A nanobody against hydroxymethylglutaryl-CoA reductase from Gemmatimonadaceae

The surface this nanobody covers is a largely nonpolar patch formed by the N-terminal helix and nearby loops of the target, hydroxymethylglutaryl-CoA reductase (NADPH) 1 from Gemmatimonadaceae, or possibly one domain of it. All structures here are computer models, and the binding outcomes are predicted from them rather than measured.

Target: MFFQSMLKKLYTIGSLQATDDGFRFQLKNRLLPAKLLGVRRVAVDGRDVPLDGAELVTGDGRVLRPSDVSPATPLEFDLGETFDVRLRGAPLAPGPHAIAIEFSSEPFGALALDVEDTLAG

Starting nanobody: QVQLQESGGGLVQPGGSLRLSCAASGSIFNIIVIGWYRQVPGKERELVATISSNGQINFADSARGRFTISRGNAKNTVYLQMNNLKPEDTAVYYCWSLTRGSGLTDTWGQGTQVTVSS

Modelled complex:
């Protein structure tokens, strides 16, 4: 399906980076305007990453937690906007990693994407 | 199911205008997004413009300021008004829709050729 292949373009290939306490990547809306209603899951190499320490950093510098985003408090995600997604966890080895992201949106509902990105050594 | 039929393509000189139409039929009230993509041979289809069921409009940068998109009163026709056309706009223009039934599905029209010849 064409739409599913477009979803992978939300992820900025090359944005995977190690941080002091985990890793980060960027999402950029290159698709269609949407509202984010919730972050359901992030997984790396098939293993779920806990979301209770996660942060979403907007392009204008606001810091949000996944728990701040709900159907009652939706987050606008317009065309061209970015989120830096920061996650806490064990260090990732350099090299390719499979990243899976599941989220809820309006008007599209539940969405899932899977990509491969490379962590530079 | 939704079926899409484009019309309005043709040959035009640089700086000219064309209006494309997309007639939608079938389960048209299940459409959540409808709009236009274009394709040059050997390249991927690229976004031109979309309009959502709530009227929200989205343009690719290459189209912004030159093209407008609108939906007819009965919501079964989508128009792309293309102004100040350039040779780079030469492509097959496809109507595309995203529908929600039991899940998300997308549908393409057959395409209409736009040729901008200097």
């Amino acid at each position: 399906m064409f739409f599913q292949s477009m979803l992978k373009k939300l992820y900025t290939i090359g944005s995977l980076q190690a941080t002091d306490d985990g890793f980060r990547f960027q999402l950029k809306n290159r698709l269609l305007p949407a509202k984010l209603l919730g972050v359901r899951r992030v997984a790396v190499d098939g293993r779920d990453v806990p979301l209770d320490g996660a942060e979403l950093v907007t392009g204008d510098g606001r810091v949000l937690r996944p728990s701040d985003v709900s159907p009652a408090t939706p987050l606008e995600f317009d065309l061209g906007e970015t989120f830096d997604v920061r996650l806490r966890g064990a260090p990732l080895a350099p090299g390719p990693h499979a990243i899976a992201i599941e989220f809820s949106s309006e008007p599209f509902g539940a969405l899932a994407l899977d990509v491969e990105d490379t962590l530079a050594g | 199911q939704v079926q899409l039929q484009e019309s309005g393509g043709g040959l035009v000189q640089p700086g000219g205008s064309l209006r494309l139409s997309c007639a939608a039929s079938g389960s048209i009230f299940n459409i959540i997004v409808i709009g236009w993509y274009r394709q040059v041979p050997g390249k991927e289809r690229e976004l031109v413009a979309t309009i959502s069921s709530n009227g929200q409009i989205n343009f690719a940068d290459s189209a912004r300021g030159r093209f407008t998109i609108s939906r007819g009163n009965a919501k079964n026709t989508v128009y792309l008004q293309m102004n100040n056309l350039k040779p780079e706009d030469t492509a097959v223009y496809y109507c595309w829709s995203l529908t929600r039934g039991s899940g998300l599905t997308d549908t393409w029209g057959q395409g209409t050729q736009v040729t901008v010849s200097s």

Residues are numbered sequentially along each chain, not by an antibody scheme. The target's helix presents F2 and F3, and its loops present L32, P33, P107 and F108. Each round modifies the working design, the best so far, and is judged against it.

The first round tries Q56K in CDR2, and the variant is predicted to bind about as strongly as the start. The glutamine only grazes target P33, while the lysine rests against it and forms salt bridges with target E76 and D78. Exposed ion pairs often do little more than repay the cost of displacing water, which may apply here. The starting design stays.

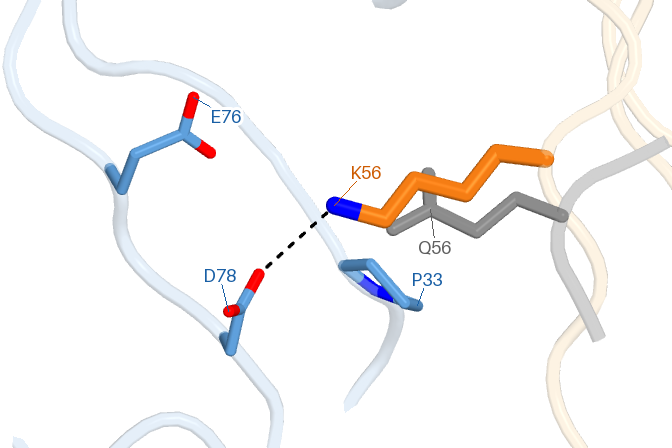
Q56K beside target P33, E76 and D78, with the old side chain gray, the new one orange and target residues blue. These views use one predicted model apiece and draw its polar contacts as dashes; the discussion ignores those that don't recur across predictions.

The next round combines Q56K with I57L and T99S, and the binder shows a predicted gain in affinity. K56 makes the same contacts as before, L57 brushes target P33 where the isoleucine had no lasting contact, and position 99 stays off the target. Since Q56K alone is modeled as neutral, the gain seems to need at least one of the other substitutions, but the contacts do not reveal which. All three enter the working design.

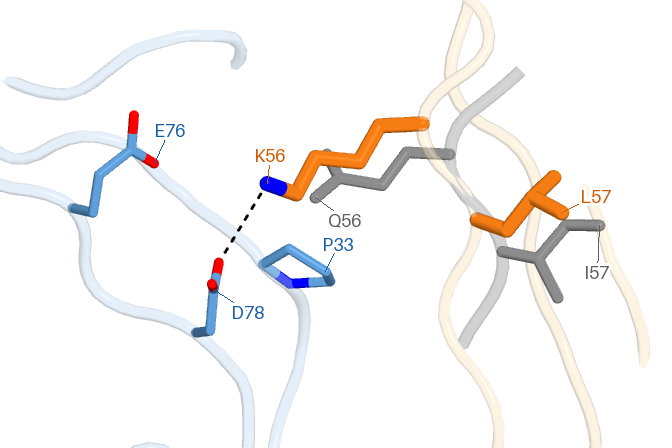
Q56K and I57L with target P33, E76 and D78.

Once L98V, R100S and D106K are introduced in CDR3, the nanobody is expected to be a far weaker binder, and it cannot be placed reliably on the target. In the working design, L98 lies against target F3 and F108, while R100 touches F108 and hydrogen-bonds to the backbone of target P107. D106 sits against target M1 and F2 and hydrogen-bonds to the backbone of F2 and F3. A carboxylate suits the free amide groups at the start of a helix, and lysine cannot accept those bonds. That is a plausible cause, though any of the three could contribute, and none is kept.

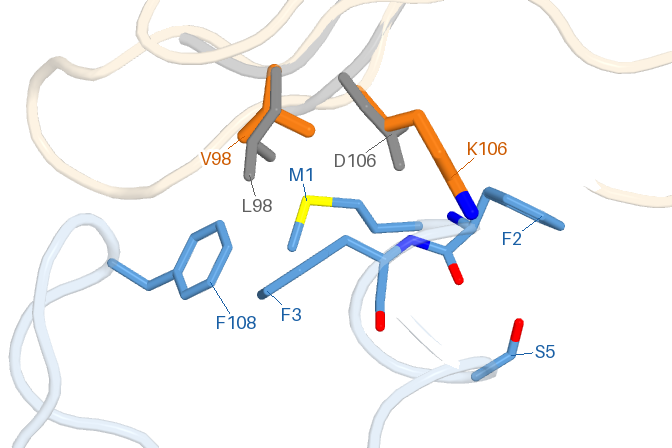
D106K and L98V laid onto the earlier design's pose, with target M1, F2, F3, S5 and F108.

The variant with T50P, L98H and L104N is predicted to bind far less strongly, with no dependable model of the complex. Before the change, T50 touches target L32, L98 spans target F3 and F108, and L104 covers F3. Histidine and asparagine bring polar groups to these aromatic rings, and proline may distort the strand at position 50. The effects cannot be separated, and the set is dropped.

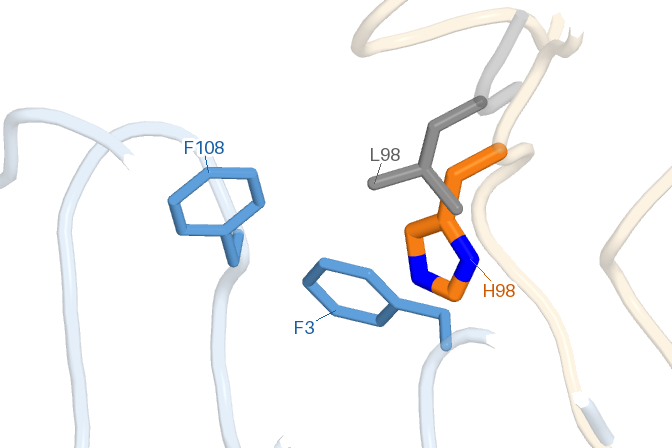
L98H with target F3 and F108.

Compared with the working design, the binder carrying W96L shows a large predicted loss of affinity. The CDR3 tryptophan reaches target F2, F3, M6 and L32, linking the helix to a loop, whereas leucine holds no lasting contact. Nonpolar character alone is evidently insufficient, and the breadth of the indole ring likely matters. W96 stays.

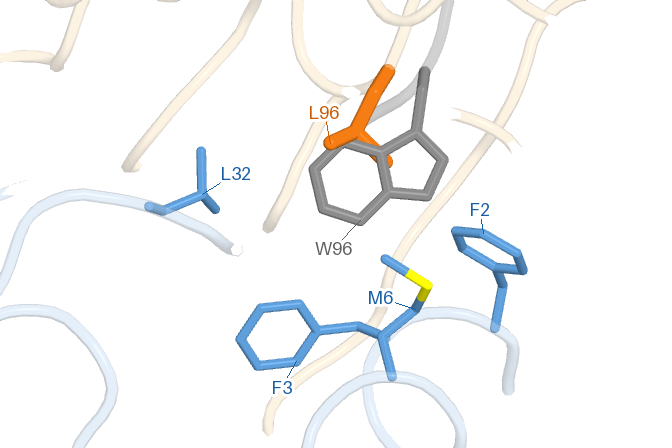
W96L with target F2, F3, M6 and L32.

With W96D at the same position, the modeled binder becomes far weaker and has no reliable pose. Aspartate gives up the ring that meets those four target residues and would put a charge among them. Both replacements fit the idea that this space needs a large nonpolar side chain, and the tryptophan is again retained.

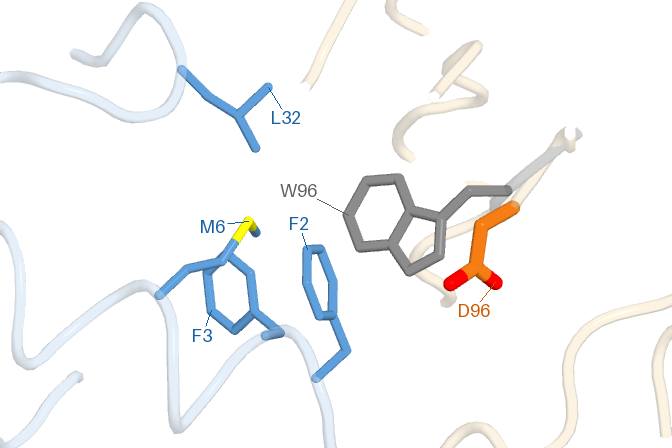
W96D laid onto the earlier design's pose, with target F2, F3, M6 and L32.

The S52Y variant, altered in CDR2, is predicted to bind more strongly. Serine makes no persistent contact, but tyrosine lies against target P33 and P107 and hydrogen-bonds to the P33 backbone. Aromatic rings pair well with prolines, and this one joins two target loops. That appears to outweigh the loss of W96's contact with target M6 and of R100's bond to target P107 in this model. Y52 is carried forward.

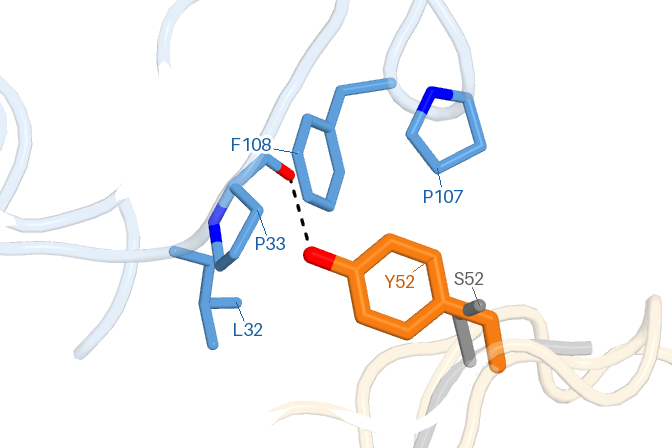
S52Y with target L32, P33, P107 and F108.

Against this updated design, N58I brings a computed gain in affinity. Both the old and new CDR2 side chains rest on target P33, so there is no new partner to explain it. A hydrocarbon side chain may simply match the proline ring better than a polar amide does. I58 joins the working design.

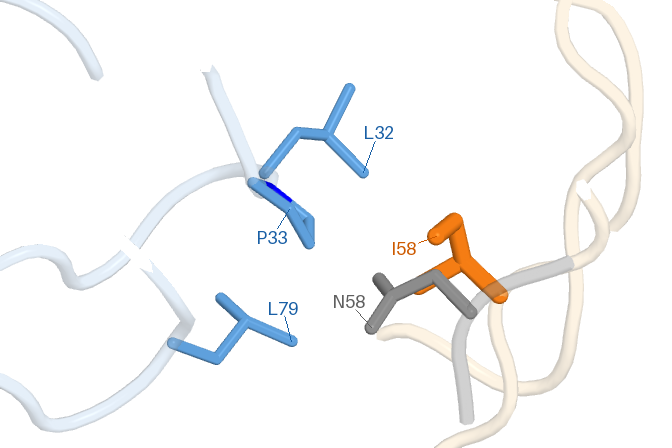
N58I with target L32, P33 and L79.

Once G101N is introduced in CDR3, the nanobody is predicted to be neither a tighter nor a weaker binder. Neither residue holds a contact with the target, and the loop seems to tolerate a side chain here. The substitution is not adopted.

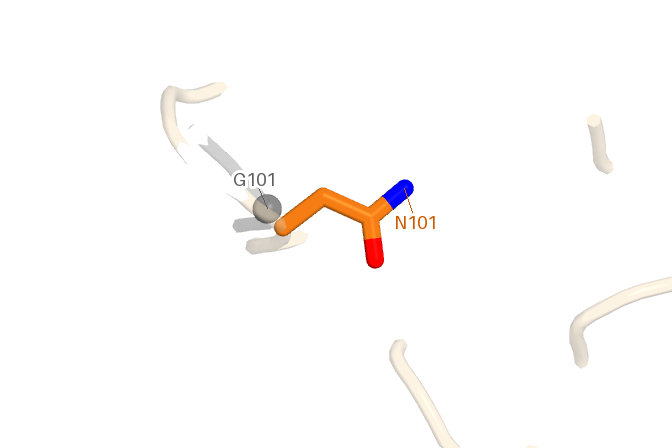
G101N, with no target residue close enough to be drawn.

The I32P variant, altered in CDR1, is expected to bind less strongly. Isoleucine lies against target F108, while proline loses that contact and only skims target P107. Elsewhere, binder V33 and L104 gain contacts with F108, and D106 gains packing on target F3 but loses it on M1. These shifts apparently do not replace the isoleucine's fit, and proline may also constrain the loop. I32 remains.

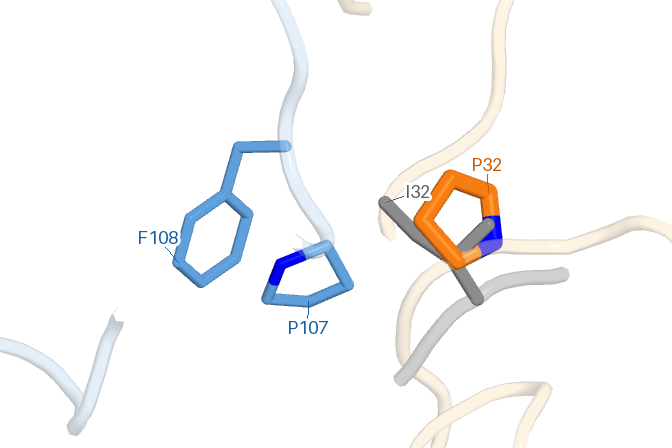
I32P with target P107 and F108.

Relative to the working design, the binder carrying N30R shows essentially no change in predicted affinity. This CDR1 position has no lasting contact before or after, so the added charge seems to find no partner. N30 is left in place.

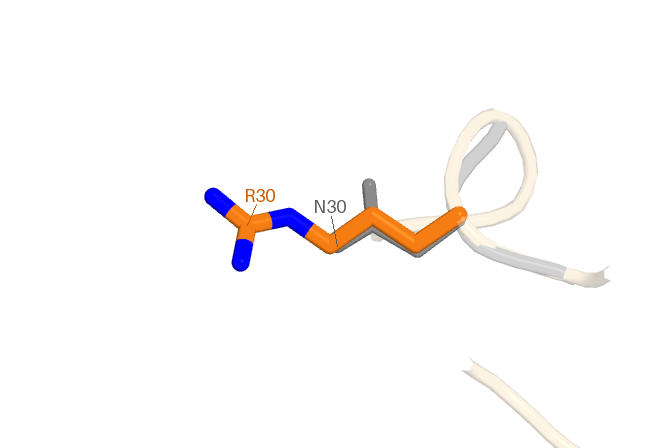
N30R, with no target residue close enough to be drawn.

With I58N, G103R and T105I together, the nanobody is expected to become a weaker binder. Position 58 still meets target P33, position 103 stays clear of the target, and position 105 still just grazes target M1. I58N undoes a substitution that was favorable by itself, making it the likeliest cause, although the other two are not tested separately. The set is discarded.

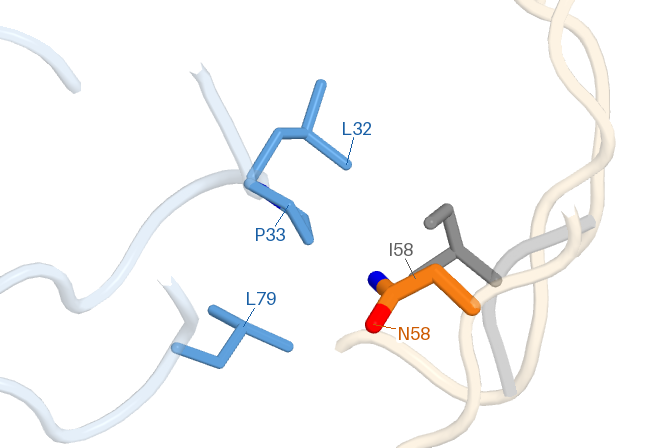
I58N with target L32, P33 and L79.

The L98P variant is predicted to bind far less strongly, and its placement on the target is uncertain. Proline lacks the reach with which leucine spans target F3 and F108, and it removes a backbone amide hydrogen that may help hold CDR3 in shape. This shows that changing position 98 alone can be costly, though it does not establish what valine or histidine would do alone. L98 is kept.

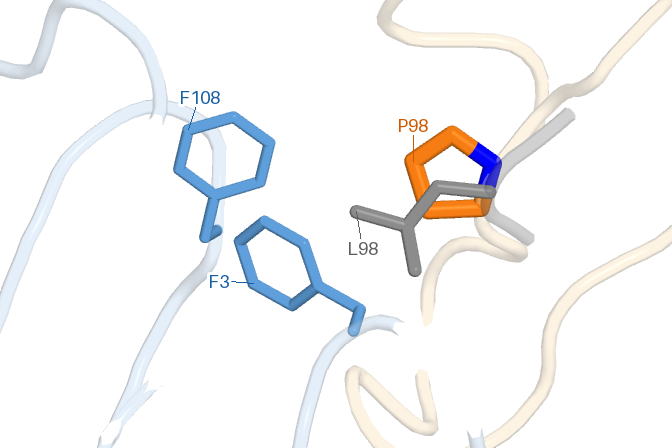
L98P with target F3 and F108.

The binder carrying I28T shows about the same computed affinity as the working design. Neither side chain at this CDR1 position engages the target, and a contact gained between binder R100 and target F108 brings no evident benefit. The working design is unchanged.

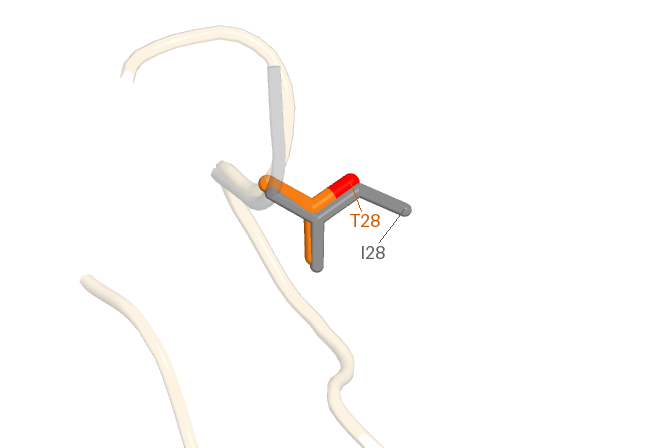
I28T, with no target residue close enough to be drawn.

Once I32F is introduced, the model predicts a weaker binder. Phenylalanine keeps the isoleucine's contact with target F108 and adds one with target P107, so the contacts do not account for the loss. Taken with I32P, it suggests that the shape of the side chain matters more here than how many residues it touches. I32 stays.

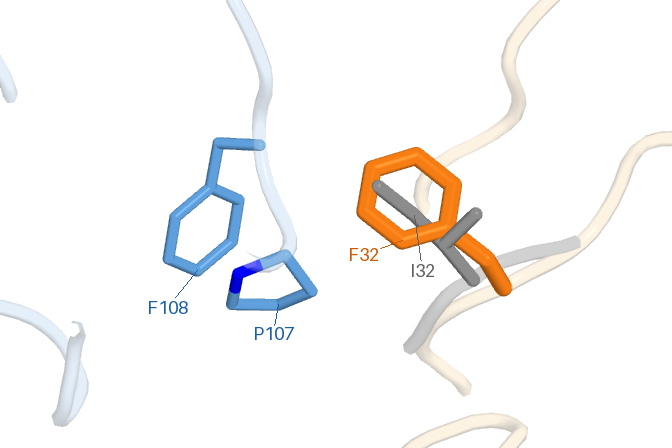
I32F with target P107 and F108.

The Y52F variant is expected to bind less strongly. The tyrosine touches target P107 and bonds to the backbone of target P33. Phenylalanine lies against P33, P107 and F108 but has no hydroxyl to make that bond. Meanwhile, binder V33 gains a contact with target L32 and binder L47 loses one. Since serine is also less favorable, the position seems to want both a ring and a hydroxyl at its far end. Y52 is retained.

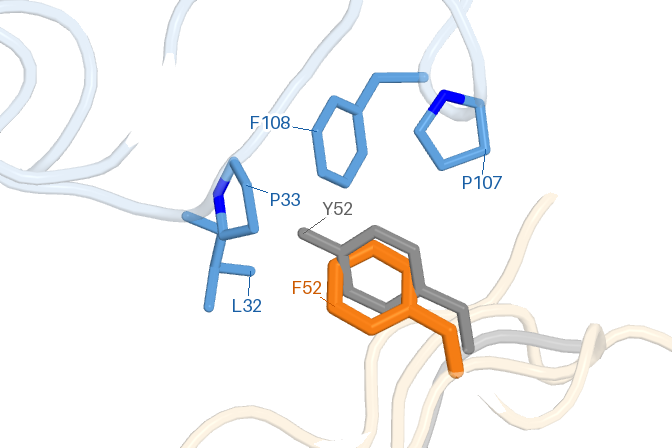
Y52F with target L32, P33, P107 and F108.

The best design overall carries S52Y, Q56K, I57L, N58I and T99S. It is predicted to bind far more strongly than the start, and its interface is modeled with confidence.

Final nanobody: QVQLQESGGGLVQPGGSLRLSCAASGSIFNIIVIGWYRQVPGKERELVATIYSNGKLIFADSARGRFTISRGNAKNTVYLQMNNLKPEDTAVYYCWSLSRGSGLTDTWGQGTQVTVSS

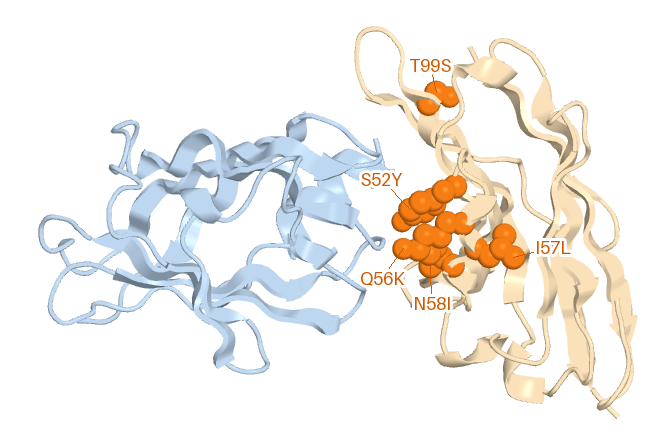
The final complex, with the target pale blue, the binder pale orange and side chains that differ from the start as orange spheres.

The predictions favor a binder that covers target F2, F3 and F108 with well-fitted nonpolar side chains: tryptophan at 96, leucine at 98 and isoleucine at 32. Around target P33 and P107, they favor tyrosine at 52 for its ring and hydrogen bond, and isoleucine over asparagine at 58. The final model also uses binder D106 to bond to the start of the helix, R100 to the backbone of target P107, and E44 to target K9. Binder Y37 and W108 meet target F2, L104 meets F3, and L47 meets L32, though none of these supporting positions is tested alone.

The predictions argue against shrinking or charging position 96, placing proline at 32 or 98, enlarging 32 to phenylalanine, or removing the hydroxyl at 52. They show little return from the substitutions tried at 28, 30 and 101, or from the salt bridges at 56 on their own.